# Designing a minibinder for an actinomycete zinc finger protein

The target is a zinc finger protein from Actinomycetes.

Target sequence: MSELVLTLAAAQGRSTGTWHAVELHRSPSEVDGACEVAVCGALARVDLDQVWDGADEDSCESCADLVS

Starting binder sequence: SRRLSARARRRMIERVAQRVLDSMIRKYVISPAEAATLFKILVASAQFFLEEGLGAPNEDLIELIQEALPDLSERLVEIVRENLDRVKRVLRQQ

This is the structural model for those sequences.
């Protein structure tokens, strides 16, 4: 039996400033600063200096629901 | 209440994406793998227009899609480009 370990990054919405959760599938050097598709489907720019926090009021509700 | 709103919004986005995908399948030759990829792109497209506004330039979205999905074939990019106005029209109907 294998256990799936999800590594999540925070990515910021272009116009909203909302933080989204992104599942990392590439190395950090390839994804930092890059546009990625968030778990909710939004296009957002990864910032590896930010930590995903689903409880933050600036965090996307759909992402928080999907990763919780 | 906020969870119900987020889930309702997500269901609406997926409904829009599926409706546009269904029209693409009738027009183009699309493999099941391509359809799965297109569905993901259509979800992202609908959400982009909801966040940025229906007046946002289609080419801004295309640029972001290509950055997020760098292996996307030029054929699939063109299919998406040809259908972004339909995404906007279907969103207006919601």
């Amino acid at each position: 039996m294998s256990e799936l370990v999800l590594t999540l990054a925070a990515a910021q919405g272009r116009s909203t400033g909302t933080w989204h959760a992104v599942e990392l599938h590439r190395s950090p050097s390839e994804v930092d600063g890059a546009c990625e598709v968030a778990v909710c489907g939004a296009l957002a720019r990864v910032d590896l200096d930010q930590v995903w926090d689903g409880a933050d009021e600036d965090s996307c509700e759909s992402c928080a629901d999907l990763v919780s | 209440s906020r969870r119900l709103s987020a889930r309702a919004r997500r269901r609406m986005i997926e409904r829009v994406a599926q409706r546009v995908l269904d029209s693409m399948i009738r027009k183009y030759v699309i493999s099941p793998a391509e359809a799965a990829t297109l569905f993901k792109i259509l979800v992202a497209s609908a959400q982009f227009f909801l966040e940025e506004g229906l007046g946002a330039p289609n080419e801004d979205l295309i640029e972001l899609i290509q950055e997020a999905l760098p292996d996307l074939s030029e054929r699939l990019v063109e299919i998406v480009r040809e259908n972004l106005d339909r995404v906007k029209r279907v969103l207006r109907q919601q």

Every structure and outcome described here is a computed prediction, and none is an experimental measurement.

## 1. R2Y+F48W+L64D

How does R2Y+F48W+L64D in the binder affect complex formation?

It is predicted to be disfavoured, so the starting design stays. Y2 loses the arginine's salt bridge to target E61, and W48 makes only marginal contact. D64 still touches target C35 and adds a salt bridge to target R14, but binder D60 loses its own, suggesting that the acids compete for one partner.

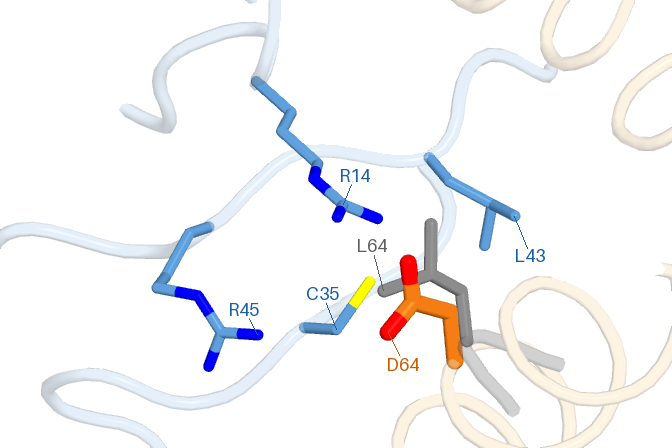
L64D is shown with the old side chain gray, the new one orange, and target R14, C35, L43 and R45 blue. Only one of the repeated predictions is pictured each time, with dashes for its possible hydrogen bonds; the text counts only contacts that most of the models share.

## 2. E51D+D60E

Would E51D+D60E make a stronger or weaker binder?

Stronger, by prediction, and this becomes the best design so far. Both changes preserve charge while altering reach. The shorter D51 stays against target T16 and gains a hydrogen bond from its own backbone to target S15, which may explain the improvement. The longer E60 retains the salt bridge to target R14.

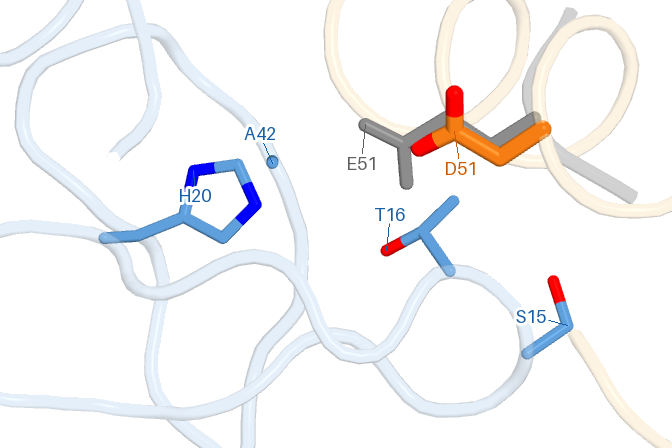
E51D is shown beside target S15, T16, H20 and A42.

## 3. L64V+A68W

Assume L64V+A68W is introduced. Is binding predicted to drop?

Yes, it is predicted to drop sharply, and the variant is discarded. Beforehand, binder L64 rests on target C35, and binder A68 on target C35 and E36. The variant cannot be placed reliably, so its contacts are unknown. Tryptophan may be too large for the space alanine occupies.

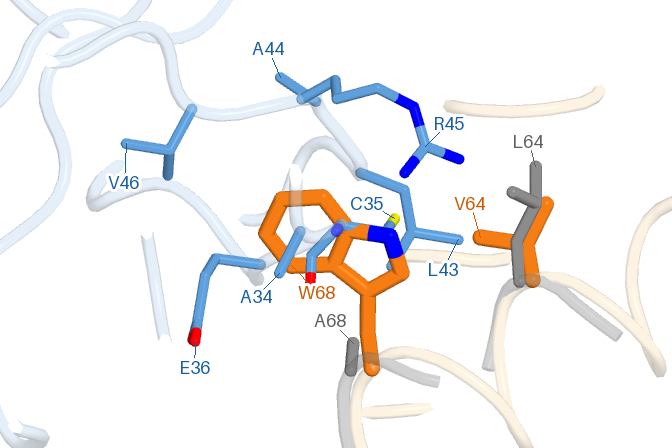
A68W and L64V are overlaid on the earlier pose, near target C35, E36 and L43.

## 4. L64M+I65P+A68V

If you introduce L64M+I65P+A68V, does binding go down?

Yes, predicted binding falls steeply, with no dependable arrangement of the complex, and nothing is kept. The changes alter the side chains covering target C35 and E36, along with binder I65, which grazes target L43. Proline lacks the backbone hydrogen a helix relies on, so it could distort the binder's third helix.

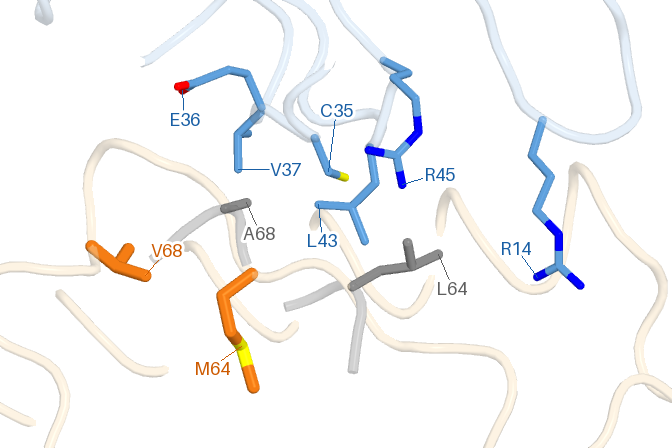
A68V and L64M are overlaid on the earlier pose, near target C35, E36 and L43.

## 5. R10D+F48H+L64N

What does R10D+F48H+L64N do to complex formation?

It is predicted to be strongly disfavoured, and the variant is set aside. In the best design so far, binder R10 leans on target L66, binder F48 skims target R14, and binder L64 meets target C35. Shorter or more polar replacements plausibly remove useful nonpolar surface, though the new complex is too uncertain to show this.

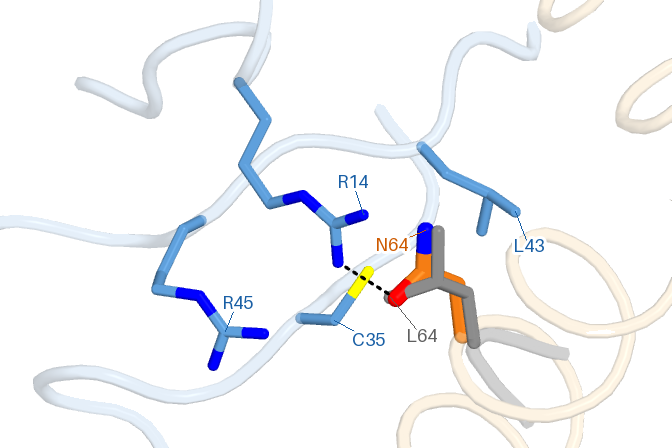
L64N is shown with target R14, C35, L43 and R45.

## 6. E52V+L64Y+E67L

Is the binder stronger or weaker with E52V+L64Y+E67L?

Much weaker, as modelled, with no trustworthy placement, so the changes are dropped. Binder E52 normally hydrogen-bonds to target S15, while binder E67 bonds to the backbone of target C35 and pairs with target R45. Valine and leucine side chains can do none of this, and Y64 also puts a bulky ring beside target C35.

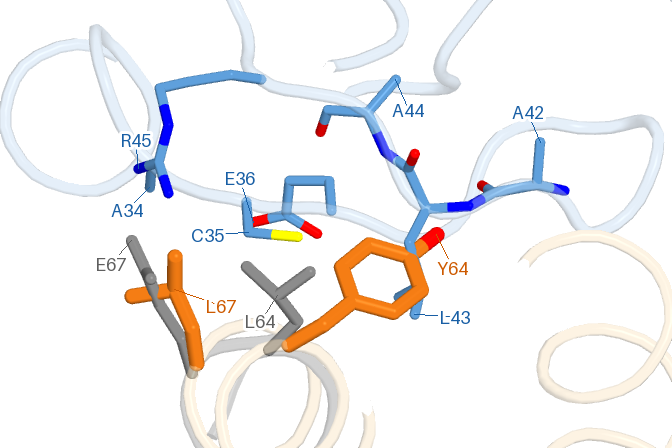
E67L and L64Y are overlaid on the earlier pose, near target C35, L43 and R45.

## 7. R10L+L61F+I65P

Suppose R10L+L61F+I65P is made. Should binding be expected to fall?

Yes, a large fall is predicted, and the variant is rejected. Binder R10 lies against target L66 beforehand, while binder L61 and I65 brush target L43. The new contacts cannot be read with confidence. Proline within a helix is again a suspect, but its effect is not isolated.

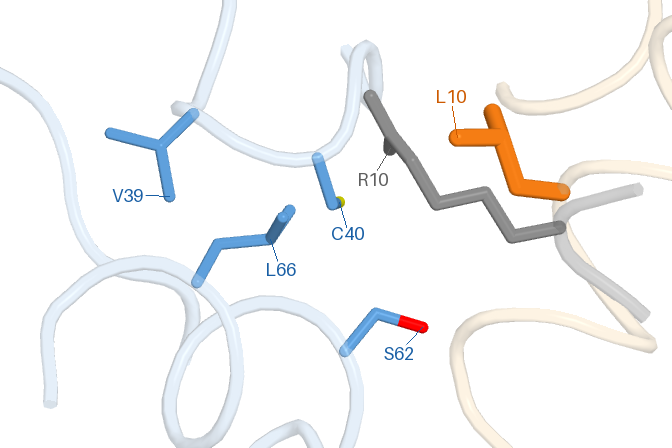
R10L is shown with target V39, C40, S62 and L66.

## 8. A44S+D51E+L64N

Does binding go down with A44S+D51E+L64N?

Yes, computed binding drops, and the best design so far stands. S44 keeps touching target L43 and adds a hydrogen bond to the backbone of target G41. E51 and N64 retain their predecessors' contacts. Elsewhere, binder P70 reaches target R26, but binder K40 and A68 lose target V37 and C35, respectively. The added contacts may not repay the lost packing.

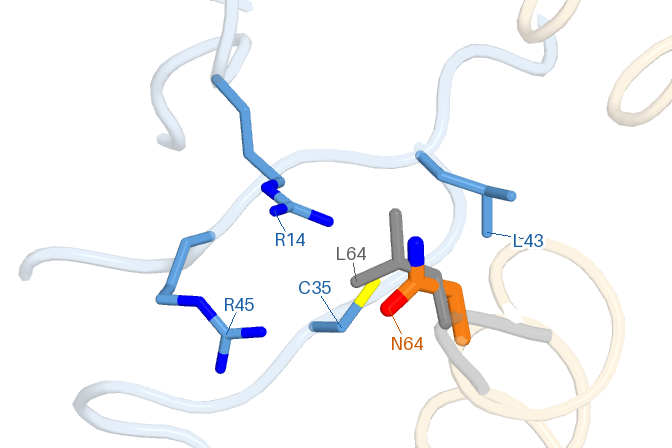
L64N is shown among target R14, C35, L43 and R45.

## 9. E52H+L61R

How does complex formation respond to E52H+L61R?

It is predicted to be heavily disfavoured, and neither change survives. No reliable binding geometry emerges. Histidine may fail to reproduce the hydrogen bond from binder E52 to target S15, while R61 brings a charge to a position bordering the nonpolar target L43.

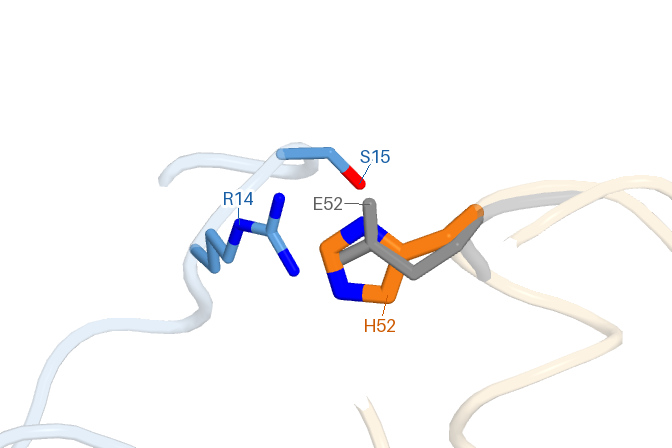
E52H is overlaid on the earlier pose, beside target R14 and S15.

## 10. I41A+Q47N+V90L

Would you call I41A+Q47N+V90L a stronger or weaker binder?

Stronger, according to the prediction, and all three changes carry forward. N47 sits on target A42 as the glutamine does, and binder positions 41 and 90 have no lasting target contact before or after. However, binder V43 now meets target G41, and binder L69 meets target V37. Smaller side chains at 41 and 47 may let the binder settle closer.

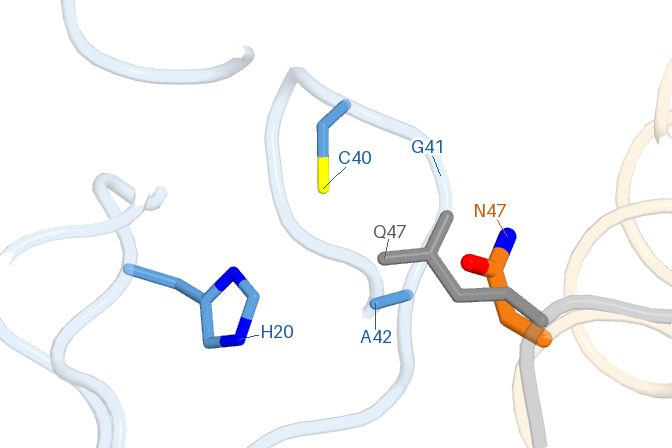
Q47N is shown with target H20, C40, G41 and A42.

## 11. N47H+L69I+Q93E

Assume N47H+L69I+Q93E is introduced. Is a drop in binding predicted?

No, binding is predicted to rise, making this the best design so far. H47 keeps contact with target A42, extends over target G41 and hydrogen-bonds to the backbone of target C40. I69 stays on target V37, and position 93 remains outside the interface. Binder L64 and I65 now also press against target L43. Histidine, whose ring can both pack and hydrogen-bond, is a plausible contributor, though the changes come together.

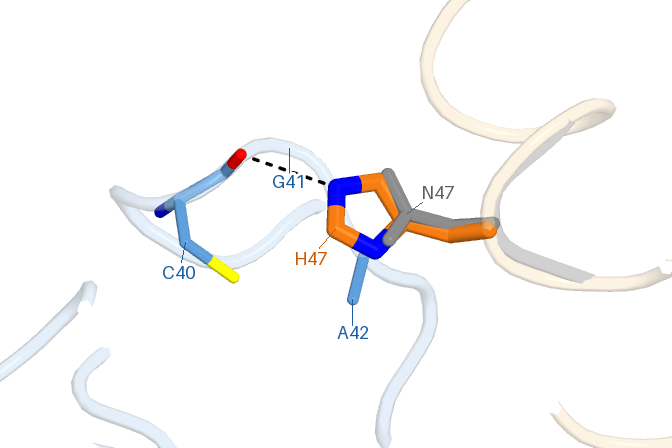
N47H is shown beside target C40, G41 and A42.

## 12. V29P+S45A

If you make V29P+S45A, does binding decline?

No, predicted binding holds about steady, and the changes are not adopted. Binder position 29 lies in a loop and 45 in the second helix, and neither engages the target consistently before or after. A loop probably accommodates proline more easily than a helix does.

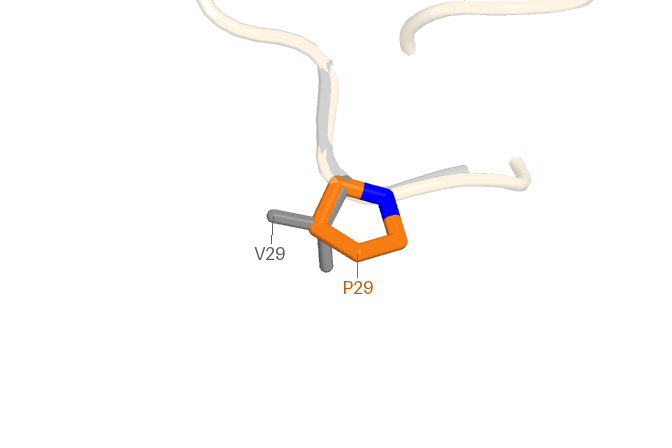
V29P is shown with no target residue close enough to draw.

## 13. R10Y+A68L

What effect does R10Y+A68L have on complex formation?

It is predicted to be far less favourable, and the variant, which has no convincing placement, is discarded. By now binder R10 only grazes target S62 and L66, whereas binder A68 fits against target C35 and E36. Crowding by leucine is a reasonable guess, although tyrosine could also contribute.

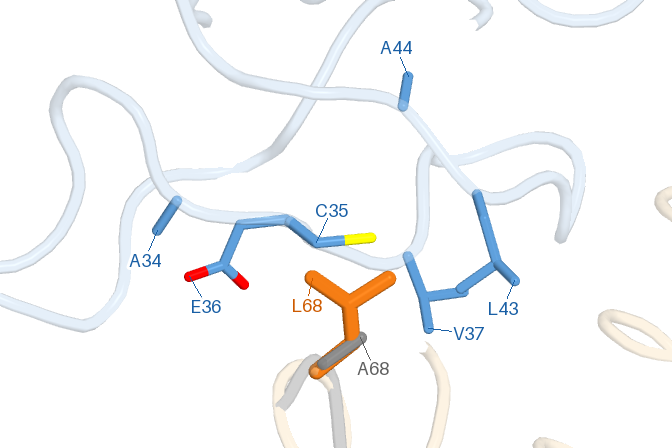
A68L is overlaid on the earlier pose, near target C35, E36 and V37.

## 14. H47Y+D51E+I69L

Does H47Y+D51E+I69L give a stronger or weaker binder?

Weaker, as computed, so it is not kept. Y47 covers target C40, G41 and A42 but lacks histidine's hydrogen bond. E51 and L69 keep the existing partners, while binder A6, K40 and I65 lose touch with target E61, V37 and L43, respectively. The larger ring may shift how the binder sits.

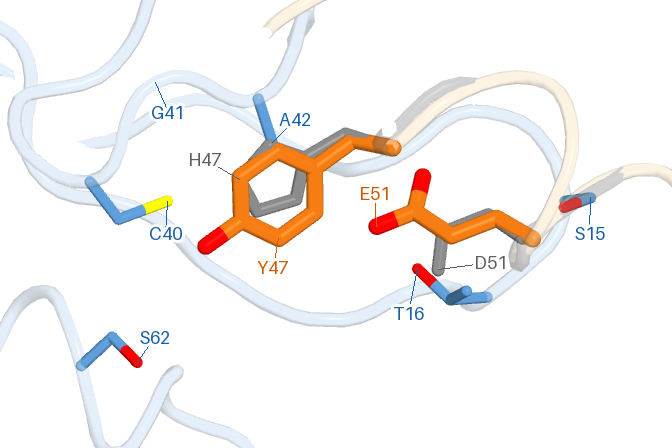
H47Y and D51E are shown with target S15, T16, C40, G41 and A42.

## 15. L4M+H47D

Suppose L4M+H47D is introduced. Is binding expected to drop?

Yes, it is predicted to drop, and the best design so far is unchanged. Binder position 4, in a loop, makes no persistent target contact either way. D47 still touches target A42 but loses target G41 and the hydrogen bond to target C40. Aspartate is short and, when charged, cannot donate a side-chain hydrogen bond, which may explain the loss.

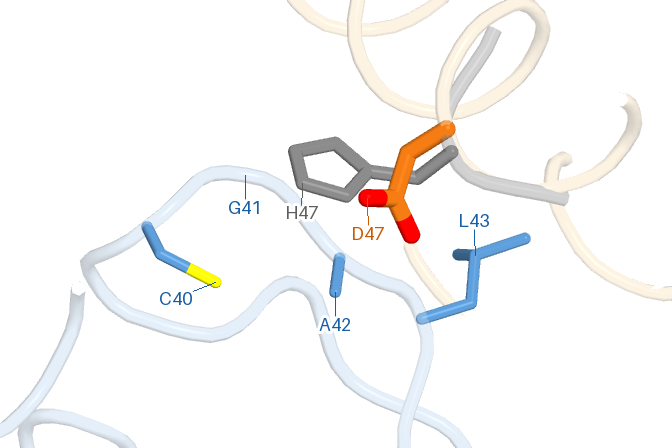
H47D is shown with target C40, G41, A42 and L43.

## 16. V29P+E60D

Does introducing V29P+E60D lower binding?

No, modelled binding stays about level, and the variant is not carried forward. P29 remains away from the interface. D60 gives up glutamate's packing against target R14 but preserves the salt bridge, suggesting that charge matters more than length here.

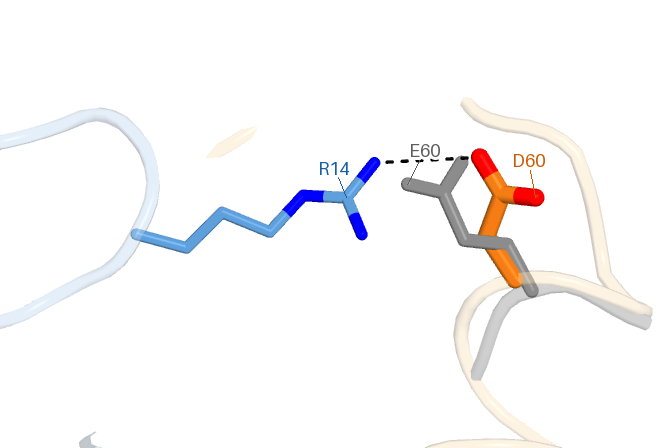
E60D is shown beside target R14.

## The final design and what the target wants

The best design overall is variant 11, predicted to bind far better than the start. It carries I41A+Q47H+E51D+D60E+L69I+V90L+Q93E.

Final sequence: SRRLSARARRRMIERVAQRVLDSMIRKYVISPAEAATLFKALVASAHFFLDEGLGAPNEELIELIQEAIPDLSERLVEIVRENLDRVKRLLREQ

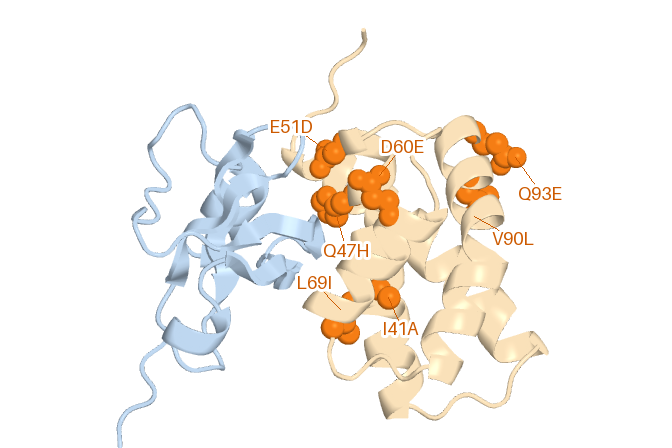
The final complex is shown with the target pale blue, the binder pale orange and side chains that differ from the start as orange spheres.

The predictions favour a closely fitted nonpolar centre. Binder V43, A44, L64, I65, A68 and I69 cover the patch formed by target C35, E36, V37, G41 and L43. Binder K40 adds packing on target V37, and binder A6 on target E61. At binder position 47, the best design has histidine, which lies over target G41 and A42 while bonding to the backbone of target C40.

Around this centre, the predictions favour acidic binder residues: D51 and E52 by target S15 and T16, either acid at 60 for target R14, and E67 for target R45 and the backbone of target C35. Aspartate appears preferable to glutamate at 51, although the contacts do not clearly explain why.

The predictions argue against replacing binder L64, enlarging A68 or putting proline at 65. Variants that alter binder R10, E52, L61 or E67 also fare badly. Each of these changes comes with others, so the cautions reflect patterns across variants rather than isolated effects.